# A nanobody against the S1 motif domain of *Staphylococcus epidermidis* polyribonucleotide nucleotidyltransferase

Target sequence: GQVYHAKVKRIEKYGAFVELFPGKDALLHISQISQERINKVEDVLKIGDTIEVKITEIDKQGRVNASHK

Starting nanobody, numbered sequentially along the chain: EVQLVESGGGVVQPGGSLRLSCAASGSISVFNYMYWYRQAAGIERELIATISIRGNTDYVDSVKGRFTISRDNSENTMYLQMNSLRAEDTGLYYCAALSLRRGDADEYWGQGTLVTVSS

Modelled complex:
Amino acid sequence: GQVYHAKVKRIEKYGAFVELFPGKDALLHISQISQERINKVEDVLKIGDTIEVKITEIDKQGRVNASHK
Amino acid sequence: EVQLVESGGGVVQPGGSLRLSCAASGSISVFNYMYWYRQAAGIERELIATISIRGNTDYVDSVKGRFTISRDNSENTMYLQMNSLRAEDTGLYYCAALSLRRGDADEYWGQGTLVTVSS
Repeated sequence: GQVYHAKVKRIEKYGAFVELFPGKDALLHISQISQERINKVEDVLKIGDTIEVKITEIDKQGRVNASHK
Repeated sequence: EVQLVESGGGVVQPGGSLRLSCAASGSISVFNYMYWYRQAAGIERELIATISIRGNTDYVDSVKGRFTISRDNSENTMYLQMNSLRAEDTGLYYCAALSLRRGDADEYWGQGTLVTVSS
């Protein structure tokens, strides 16, 4: 639930992979980037950007989902 | 490789209801996200509803209160219940899913099912 300053490492059509800290990435799904509708991830994010995110889910295998909303 | 097939589209009058299904050829229990897009003529695809692996849902404002996304892991199927349909809901509806891996993901798409709301 904490806020992280995550670095955008990779952009895909479905979202962005962001680095929370060295060795730990999270998916920022396109539905979680903004309260407003977004057509393309690259319209709002660029590789290398730092954004504030909160961790929303950690699944049983340790895979992490994030939200910028 | 898992395939997604949409069904349940058709012609309906305004105010009517339809239930769309997105059947998977394999288990959907591994999908971290499943979601619906729609595309009306001349408009870019719009993400309208999302459901996470834990069942958390999210909707765009234009469908809140009218559409309900759900998933049934035992049937390997996701659904979109569409109530109080309007002419502007007309379009091609696609289901999609994401399976996360460490540092990556696999994305799956259906071919679409047509919904026509006409008076």

Every structure and outcome here reflects a computed view of the interface, and none comes from a laboratory measurement.

## The three CDR loops

A colleague asks whether p.Asn32Asp, in the binder's CDR1, weakens or strengthens binding: what would you say? It probably weakens predicted binding, so the starting design remains the parent sequence, the best so far and the basis for the next step. A neutral amide becomes a negative carboxylate, but neither design has a reliable placement on the target, so contacts cannot explain the result.

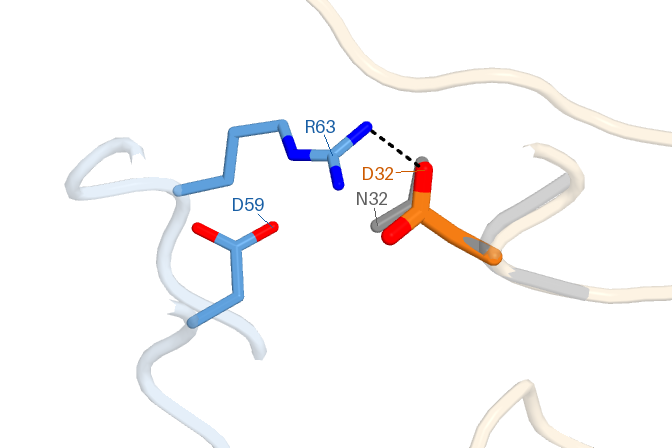
The p.Asn32Asp site with target Asp59 and Arg63, showing the old side chain in gray, the new one in orange and target residues in blue. These views use one predicted model apiece and draw its polar contacts as dashes; the description keeps to bonds found in a majority of the models.

Does p.Leu100Arg, in CDR3, give the binder better affinity than the parent sequence has? No, predicted affinity is about equal, and the substitution is not kept. Trading a hydrophobic side chain for a long, positive one leaves the binding mode uncertain.

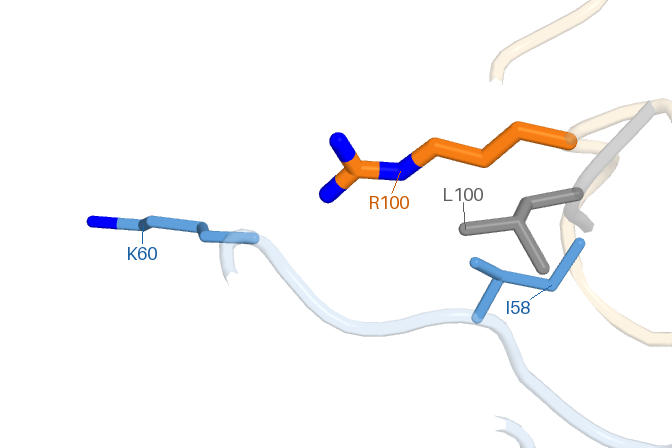
The p.Leu100Arg site with target Ile58 and Lys60, with the old binder overlaid on the new pose.

After p.Arg54Ser in CDR2, with p.Leu98Ile and p.Ser99Arg in CDR3, does the binder attach better? No, it is predicted to attach about as before, and the parent sequence stays. One loop loses an arginine and another gains one, with no dependable contacts to compare.

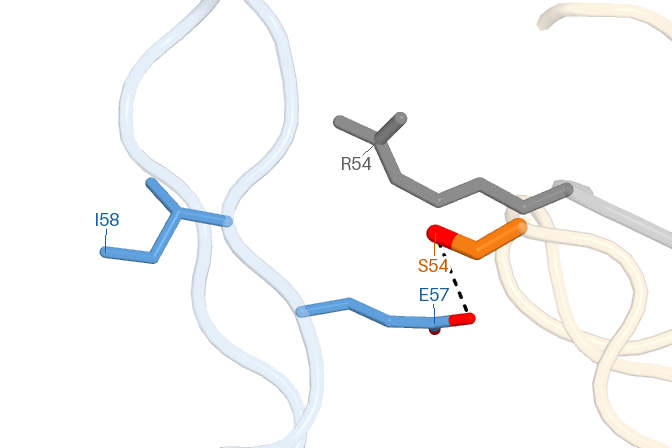
The p.Arg54Ser site with target Glu57 and Ile58.

Could p.Leu98Trp, in CDR3, boost binding? No, it is expected to reduce binding and is dropped. Tryptophan is much bulkier than leucine, but with neither complex well defined, the cause remains open.

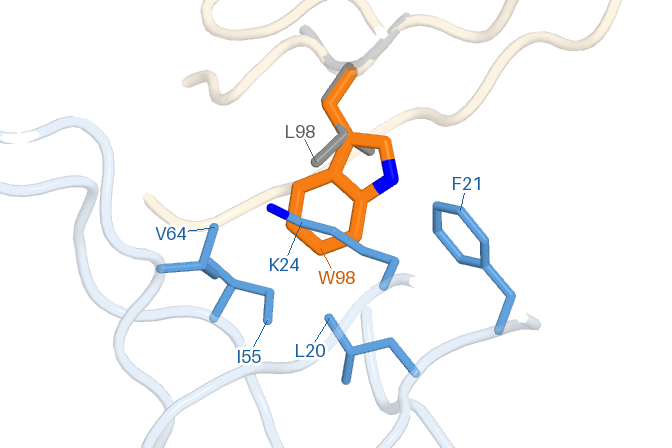
The p.Leu98Trp site with target Leu20, Phe21, Lys24, Ile55 and Val64, with the old binder overlaid on the new pose.

In your opinion, does the CDR2 variant p.Arg54Tyr bind more poorly or more strongly than the parent sequence? Probably more poorly, according to the prediction, so the binder keeps Arg54. An aromatic ring replaces a positive charge, and again there is no trustworthy geometry to interpret.

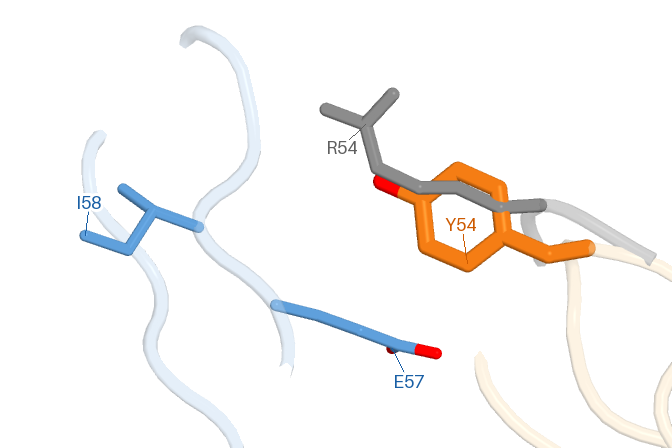
The p.Arg54Tyr site with target Glu57 and Ile58.

Do p.Asp104Ser, p.Ala105Asp and p.Glu107Phe, all in CDR3, improve affinity? No, computed affinity is about the same, and none is carried forward. Shifting one negative charge along the loop and replacing another with a ring leaves the docking unresolved.

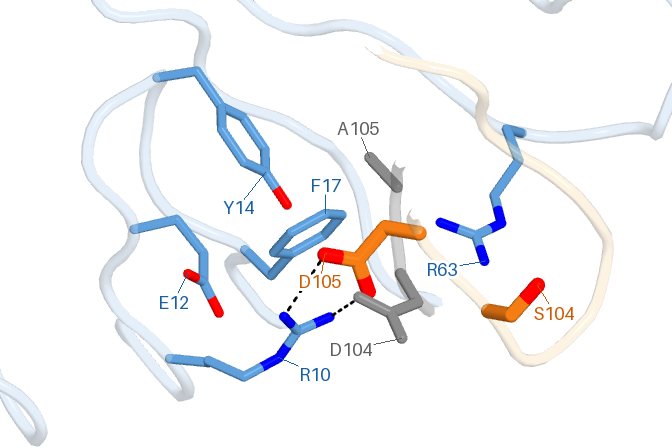
The p.Ala105Asp and p.Asp104Ser sites with target Arg10, Glu12, Tyr14, Phe17 and Arg63.

With p.Asn32Asp in CDR1 and p.Leu100Arg in CDR3 together, does the binder attach better than before? Yes, it is predicted to attach far better, and this design becomes the parent sequence.

The complex now has a credible arrangement. Binder Arg100 lies against target Leu27 and Arg63, makes a backbone hydrogen bond to that arginine, and hydrogen-bonds to target Asn65 and the backbone of Val64. Arginine plausibly suits this site because it offers both a hydrocarbon stem for packing and a tip rich in hydrogen-bond donors. Binder Asp32 also bonds to target Asn65, despite sitting near the negative charge of target Glu57. Neither substitution helps alone, so the gain appears to depend on the pair.

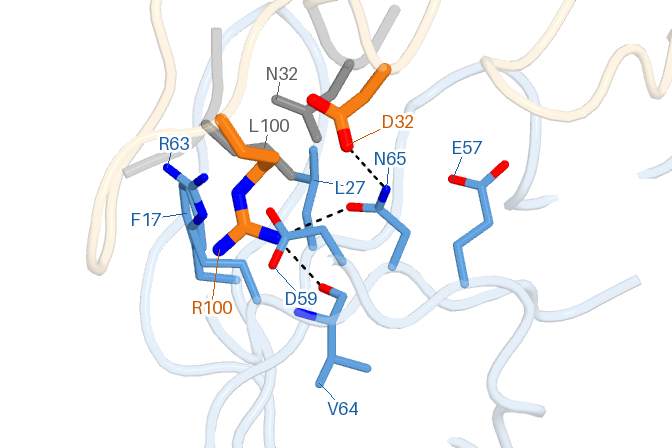
The p.Leu100Arg and p.Asn32Asp sites with target Leu27, Glu57, Arg63, Val64 and Asn65.

## Binder position 33 and the neighbouring loops

Could p.Tyr33Thr, p.Arg54His and p.Leu98Val, one in each CDR, strengthen binding? No, predicted binding falls sharply, and the parent sequence stays. In the parent, binder Tyr33 rests against target His29 and Gln32, binder Arg54 against target Glu57, and binder Leu98 against target Tyr14. The variant cannot be placed reliably. All three replacements are shorter and may fail to reach those partners, though this step cannot apportion the loss.

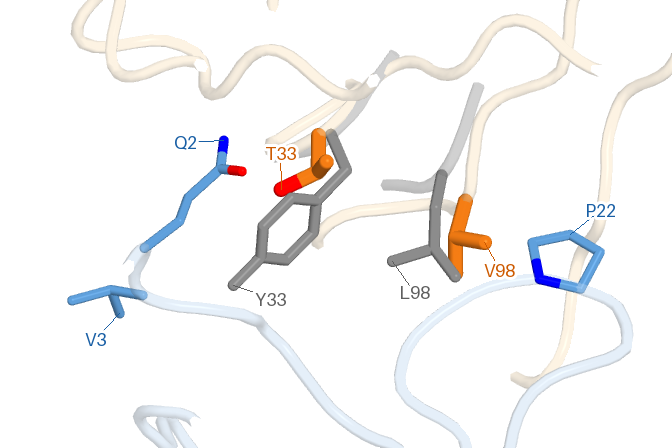
The p.Tyr33Thr and p.Leu98Val sites with target Gln2, Val3 and Pro22, with the old binder overlaid on the new pose.

Would you tell a colleague to expect weaker or stronger binding from p.Tyr33Leu in CDR1, p.Asp58Arg in CDR2 and p.Arg100Phe in CDR3? The prediction is far weaker binding, and all three are discarded. Binder Asp58 in the parent hydrogen-bonds to target Gln32 and forms a salt bridge with target Lys69, which an arginine could repel. The binder also gives up the ring of Tyr33 and the polar tip of Arg100. Any of these could explain why it no longer has a clear placement.

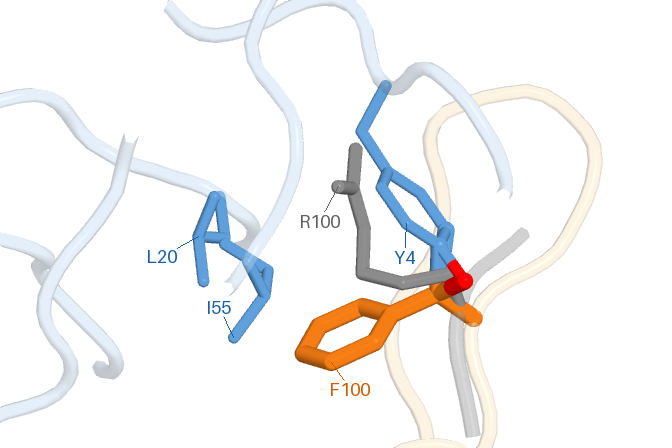
The p.Arg100Phe site with target Tyr4, Leu20 and Ile55, with the old binder overlaid on the new pose.

## Around the middle of CDR3

Do p.Arg54Gly in CDR2 and p.Arg102Ile in CDR3 give better affinity than the parent sequence has? No, modelled affinity is about equal, and the pair is not kept. Binder position 54 exchanges packing against target Glu57 for a backbone hydrogen bond to it, while position 102 only grazes target Arg63 either way.

Elsewhere, binder Tyr33 gains contact with target Leu27 and Asn65, and binder Ala105 gains a backbone hydrogen bond to target Tyr14. Binder Asp32 is no longer close to target Glu57, but the binder's framework Glu46 loses its packing against target Arg37. These shifts may roughly cancel.

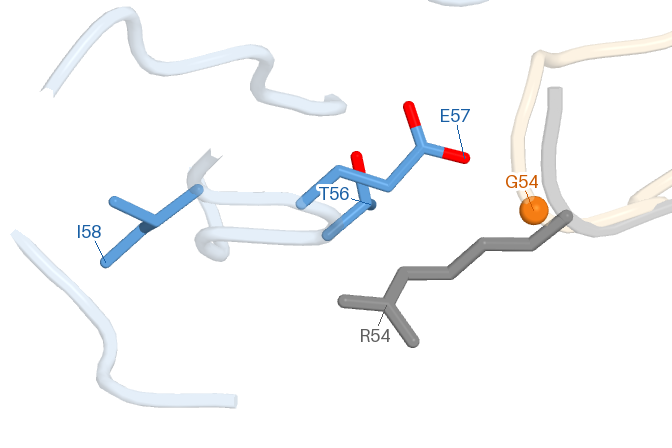
The p.Arg54Gly site with target Thr56, Glu57 and Ile58.

After p.Ser99Glu, p.Arg101Leu and p.Arg102Ile in CDR3, does the binder hold the target better? Yes, it is predicted to hold better, and all three enter the parent sequence. Binder Ile102 now packs against target Arg63, which the old arginine only brushes. Binder position 101 still skims that same residue, and position 99 has no consistent contact before or after.

Removing two positive charges near a target arginine may ease repulsion, and isoleucine may suit its hydrocarbon stem. No single substitution can take the credit, particularly as p.Arg102Ile is also part of the previous, neutral step.

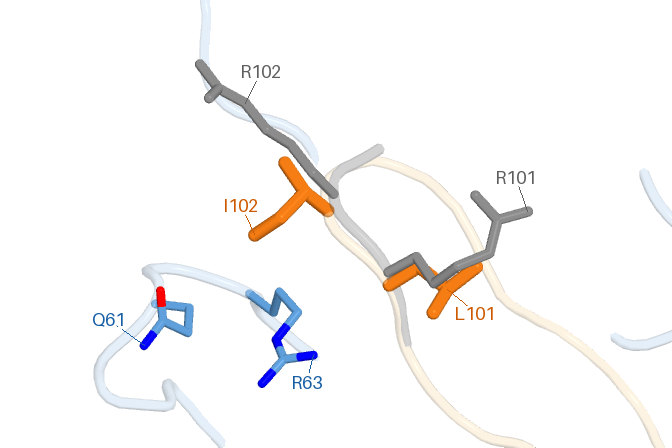
The p.Arg102Ile and p.Arg101Leu sites with target Gln61 and Arg63.

Could p.Gly103Ser and p.Ala105Val, further along CDR3, boost binding? No, they are expected to reduce it greatly and are dropped. Binder Gly103 makes a backbone hydrogen bond to target Arg10, which serine hardly reaches. Valine at binder position 105 still packs against target Tyr14 but lacks alanine's backbone hydrogen bond to it.

Packing is also lost between binder Tyr33, Ile102 and Glu107 and target Gln32, Arg63 and Tyr14, respectively, and binder Asp32 approaches the like charge of target Asp59. New contacts from binder Tyr33 to target Asn65 and binder Thr50 to target Ser31 evidently do not compensate. The loop may need a small residue at one or both sites to keep its shape.

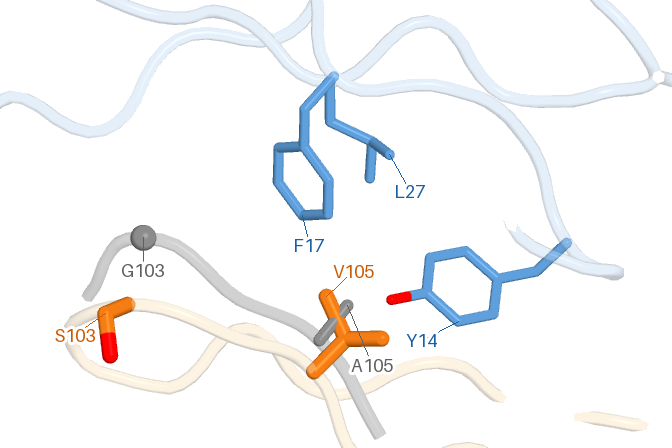
The p.Ala105Val and p.Gly103Ser sites with target Tyr14, Phe17 and Leu27.

## CDR1 and CDR2, facing target His29 and Glu57

What is your view of p.Tyr33Thr in CDR1, p.Ile53Asn in CDR2 and p.Asp104Phe in CDR3: poorer binding or stronger? Predicted binding is far poorer, so the parent sequence stands. The step removes the ring that meets target His29 and Gln32, the isoleucine lying against target Glu57, and the carboxylate that forms a salt bridge with target Arg10. The variant's position on the target is uncertain, and the three effects cannot be separated.

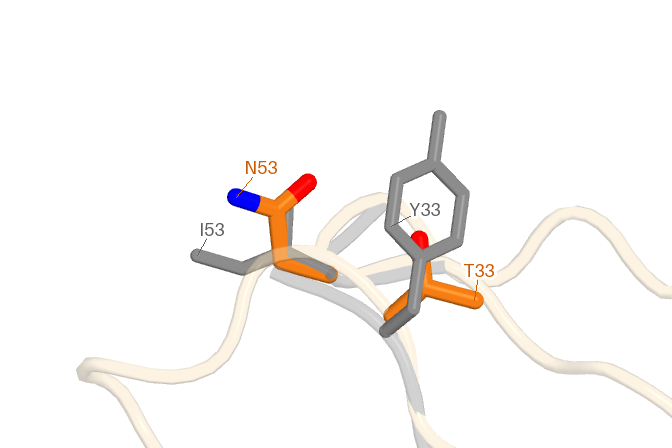
The p.Tyr33Thr and p.Ile53Asn sites, with the old binder overlaid on the new pose.

Does p.Tyr33Gln alone give the binder better affinity? No, computed affinity is much poorer, and binder Tyr33 stays. This single CDR1 substitution is enough to leave the complex ill defined. Glutamine can form hydrogen bonds but has no broad, flat ring, which suggests that tyrosine's packing against target His29 and Gln32 helps anchor the interface.

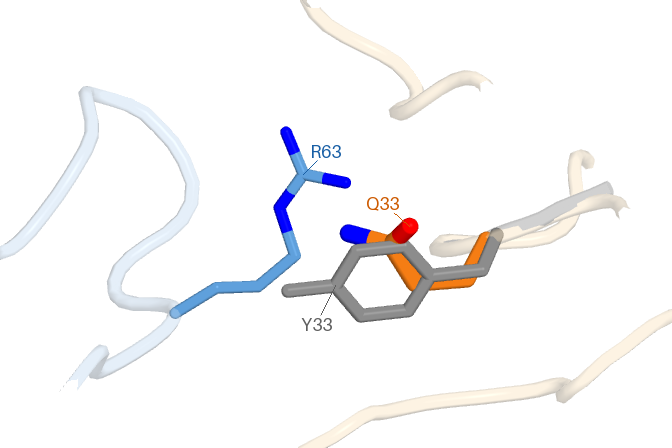
The p.Tyr33Gln site with target Arg63, with the old binder overlaid on the new pose.

After p.Ile53Lys in CDR2, does the binder attach better than before? Yes, slightly better in the prediction, and Lys53 joins the parent sequence. Isoleucine packs against target Glu57, whereas lysine makes only marginal contact, so packing does not explain the gain. Longer-range attraction between opposite charges is a possibility, although no salt bridge appears.

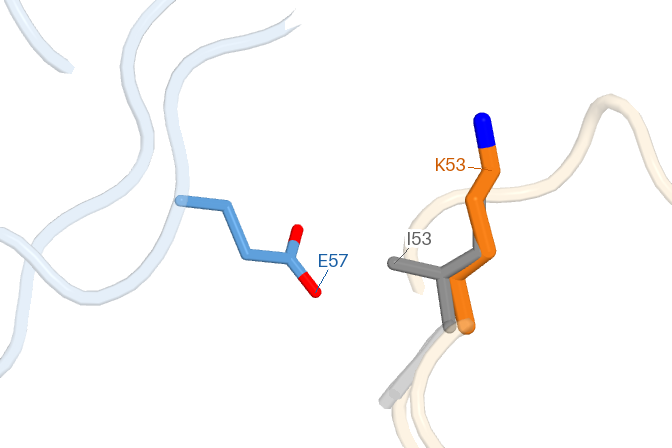
The p.Ile53Lys site with target Glu57.

Could p.Lys53Ile and p.Arg54Gly in CDR2, with p.Ile102Leu in CDR3, tighten binding? No, they are predicted to weaken it and are not kept. Binder Ile53 regains its packing against target Glu57. Binder Gly54 makes a backbone hydrogen bond to that glutamate, but lacks arginine's packing there and its bond to the backbone of target Thr56. Binder Leu102 only grazes target Arg63, where isoleucine sits closely.

Hydrogen bonds appear from binder Ser52 to target Glu57 and binder Ala105 to target Tyr14, while binder Leu47 leaves target Ile30 and binder Asp104 nears the negative target Glu12. Lost positive charge in CDR2 and looser packing may together outweigh the new bonds.

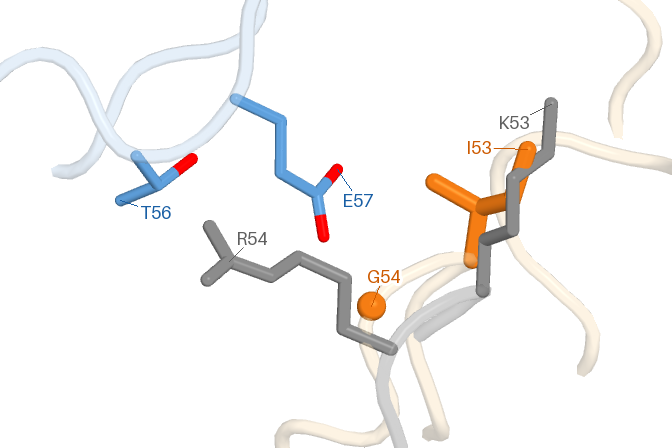
The p.Arg54Gly and p.Lys53Ile sites with target Thr56 and Glu57.

## CDR3, facing target Arg63 and Tyr14

A colleague wonders whether p.Arg100Leu with p.Ile102Arg in CDR3 binds less or more strongly than the parent sequence: which is it? It is predicted to bind far less strongly and is set aside. Both positions revert to their starting residues, and the arrangement that brings them against target Arg63 is no longer dependable. Net charge is unchanged, so where the arginine sits seems to matter. An earlier parent docks with Arg102 present, making the loss of binder Arg100 the likelier main cause.

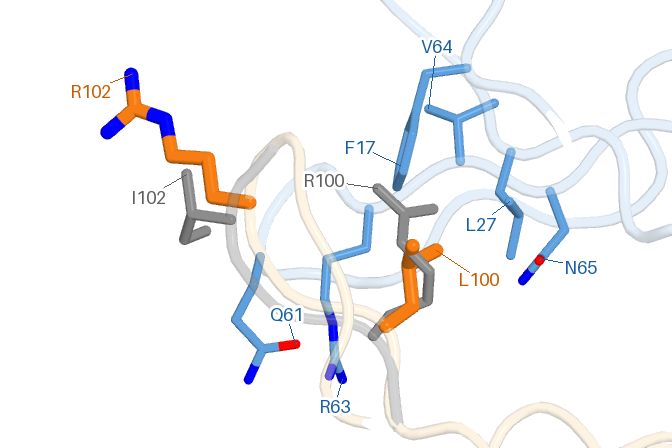
The p.Arg100Leu and p.Ile102Arg sites with target Phe17, Leu27, Gln61, Arg63, Val64 and Asn65.

Do p.Ser52Lys in CDR2, with p.Arg100Trp and p.Leu101Gln in CDR3, raise affinity? No, modelled affinity is far lower, and the parent sequence stays. Binder Trp100 keeps most of arginine's contacts and adds target Phe17, but loses the hydrogen bond to the backbone of target Val64. Binder position 52 goes from brushing target Glu57 to packing and hydrogen-bonding with target Gln32, while position 101 remains at the fringe of target Arg63.

Binder Asp32 moves away from target Glu57 and loses its bond to target Asn65; binder Tyr33 bonds to that asparagine and leaves target Gln32. Binder Val60 meets target Arg37, and binder Asp104 nears target Glu12. The rearranged hydrogen bonds may cost more than the added packing returns, though no substitution is isolated.

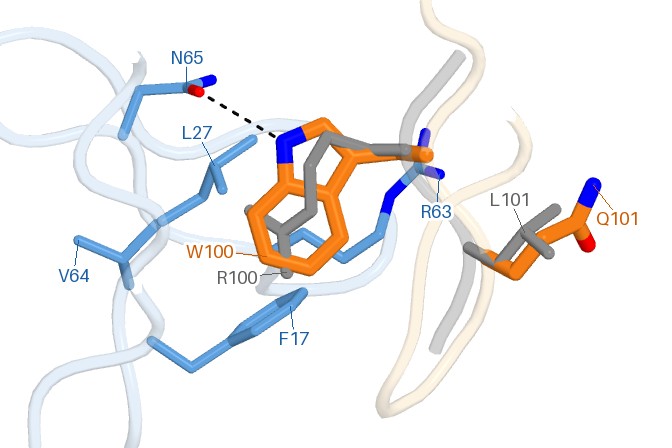
The p.Arg100Trp and p.Leu101Gln sites with target Phe17, Leu27, Arg63, Val64 and Asn65.

After p.Leu98Trp and p.Ala105Phe in CDR3, does the binder attach better? No, it is predicted to attach far less well, and neither is kept. Binder Leu98 and Ala105 both rest against target Tyr14 in the parent, whereas the variant has no reliable placement. Two large rings may overcrowd a space that the smaller side chains already fill.

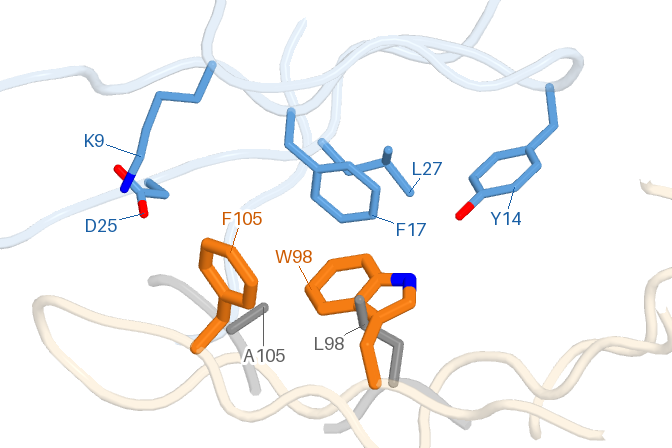
The p.Leu98Trp and p.Ala105Phe sites with target Lys9, Tyr14, Phe17, Asp25 and Leu27, with the old binder overlaid on the new pose.

## The whole interface

The best design overall carries p.Asn32Asp, p.Ile53Lys, p.Ser99Glu, p.Leu100Arg, p.Arg101Leu and p.Arg102Ile. It is predicted to bind far better than the starting nanobody, with moderate confidence in the modelled interface.

Final sequence: EVQLVESGGGVVQPGGSLRLSCAASGSISVFDYMYWYRQAAGIERELIATISKRGNTDYVDSVKGRFTISRDNSENTMYLQMNSLRAEDTGLYYCAALERLIGDADEYWGQGTLVTVSS

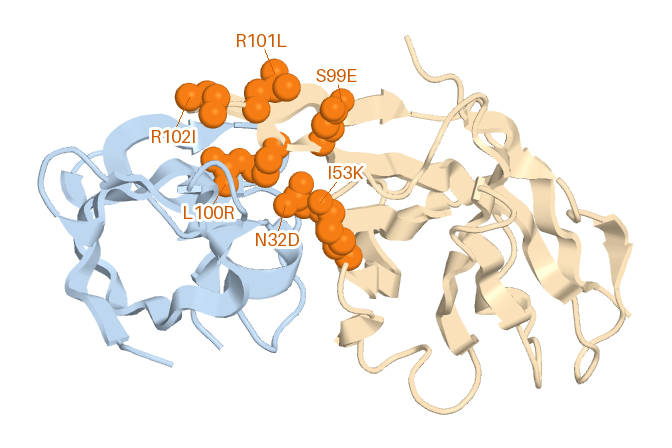
The whole final complex, with the target in pale blue, the binder in pale orange and side chains that differ from the start as orange spheres.

Above all, the predictions favor binder Asp32 and Arg100 together, sharing target Asn65 as a hydrogen-bond partner, and the aromatic ring of binder Tyr33 against target His29 and Gln32. Beside target Arg63, they favor a less positive CDR3, with Glu99, Leu101 and Ile102 supported as a group. Near target Glu57, they lean toward positive residues in CDR2, although the gain from Lys53 is slight and Arg54 is replaced without clear cost in one combination.

The favored design also keeps acidic binder residues Glu46, Asp58 and Asp104 paired with target Arg37, Lys69 and Arg10, respectively. Binder Tyr35, Leu47 and Thr50 cover the target stretch from His29 to Ser31, though no step tests them. Around target Arg10 and Tyr14, the predictions favor keeping the binder's small Gly103 and Ala105 and its medium-sized Leu98. They argue against adding bulk there, removing the ring at binder position 33, or giving up binder Arg100 for a hydrophobic residue, a change found only in combinations that fare far worse.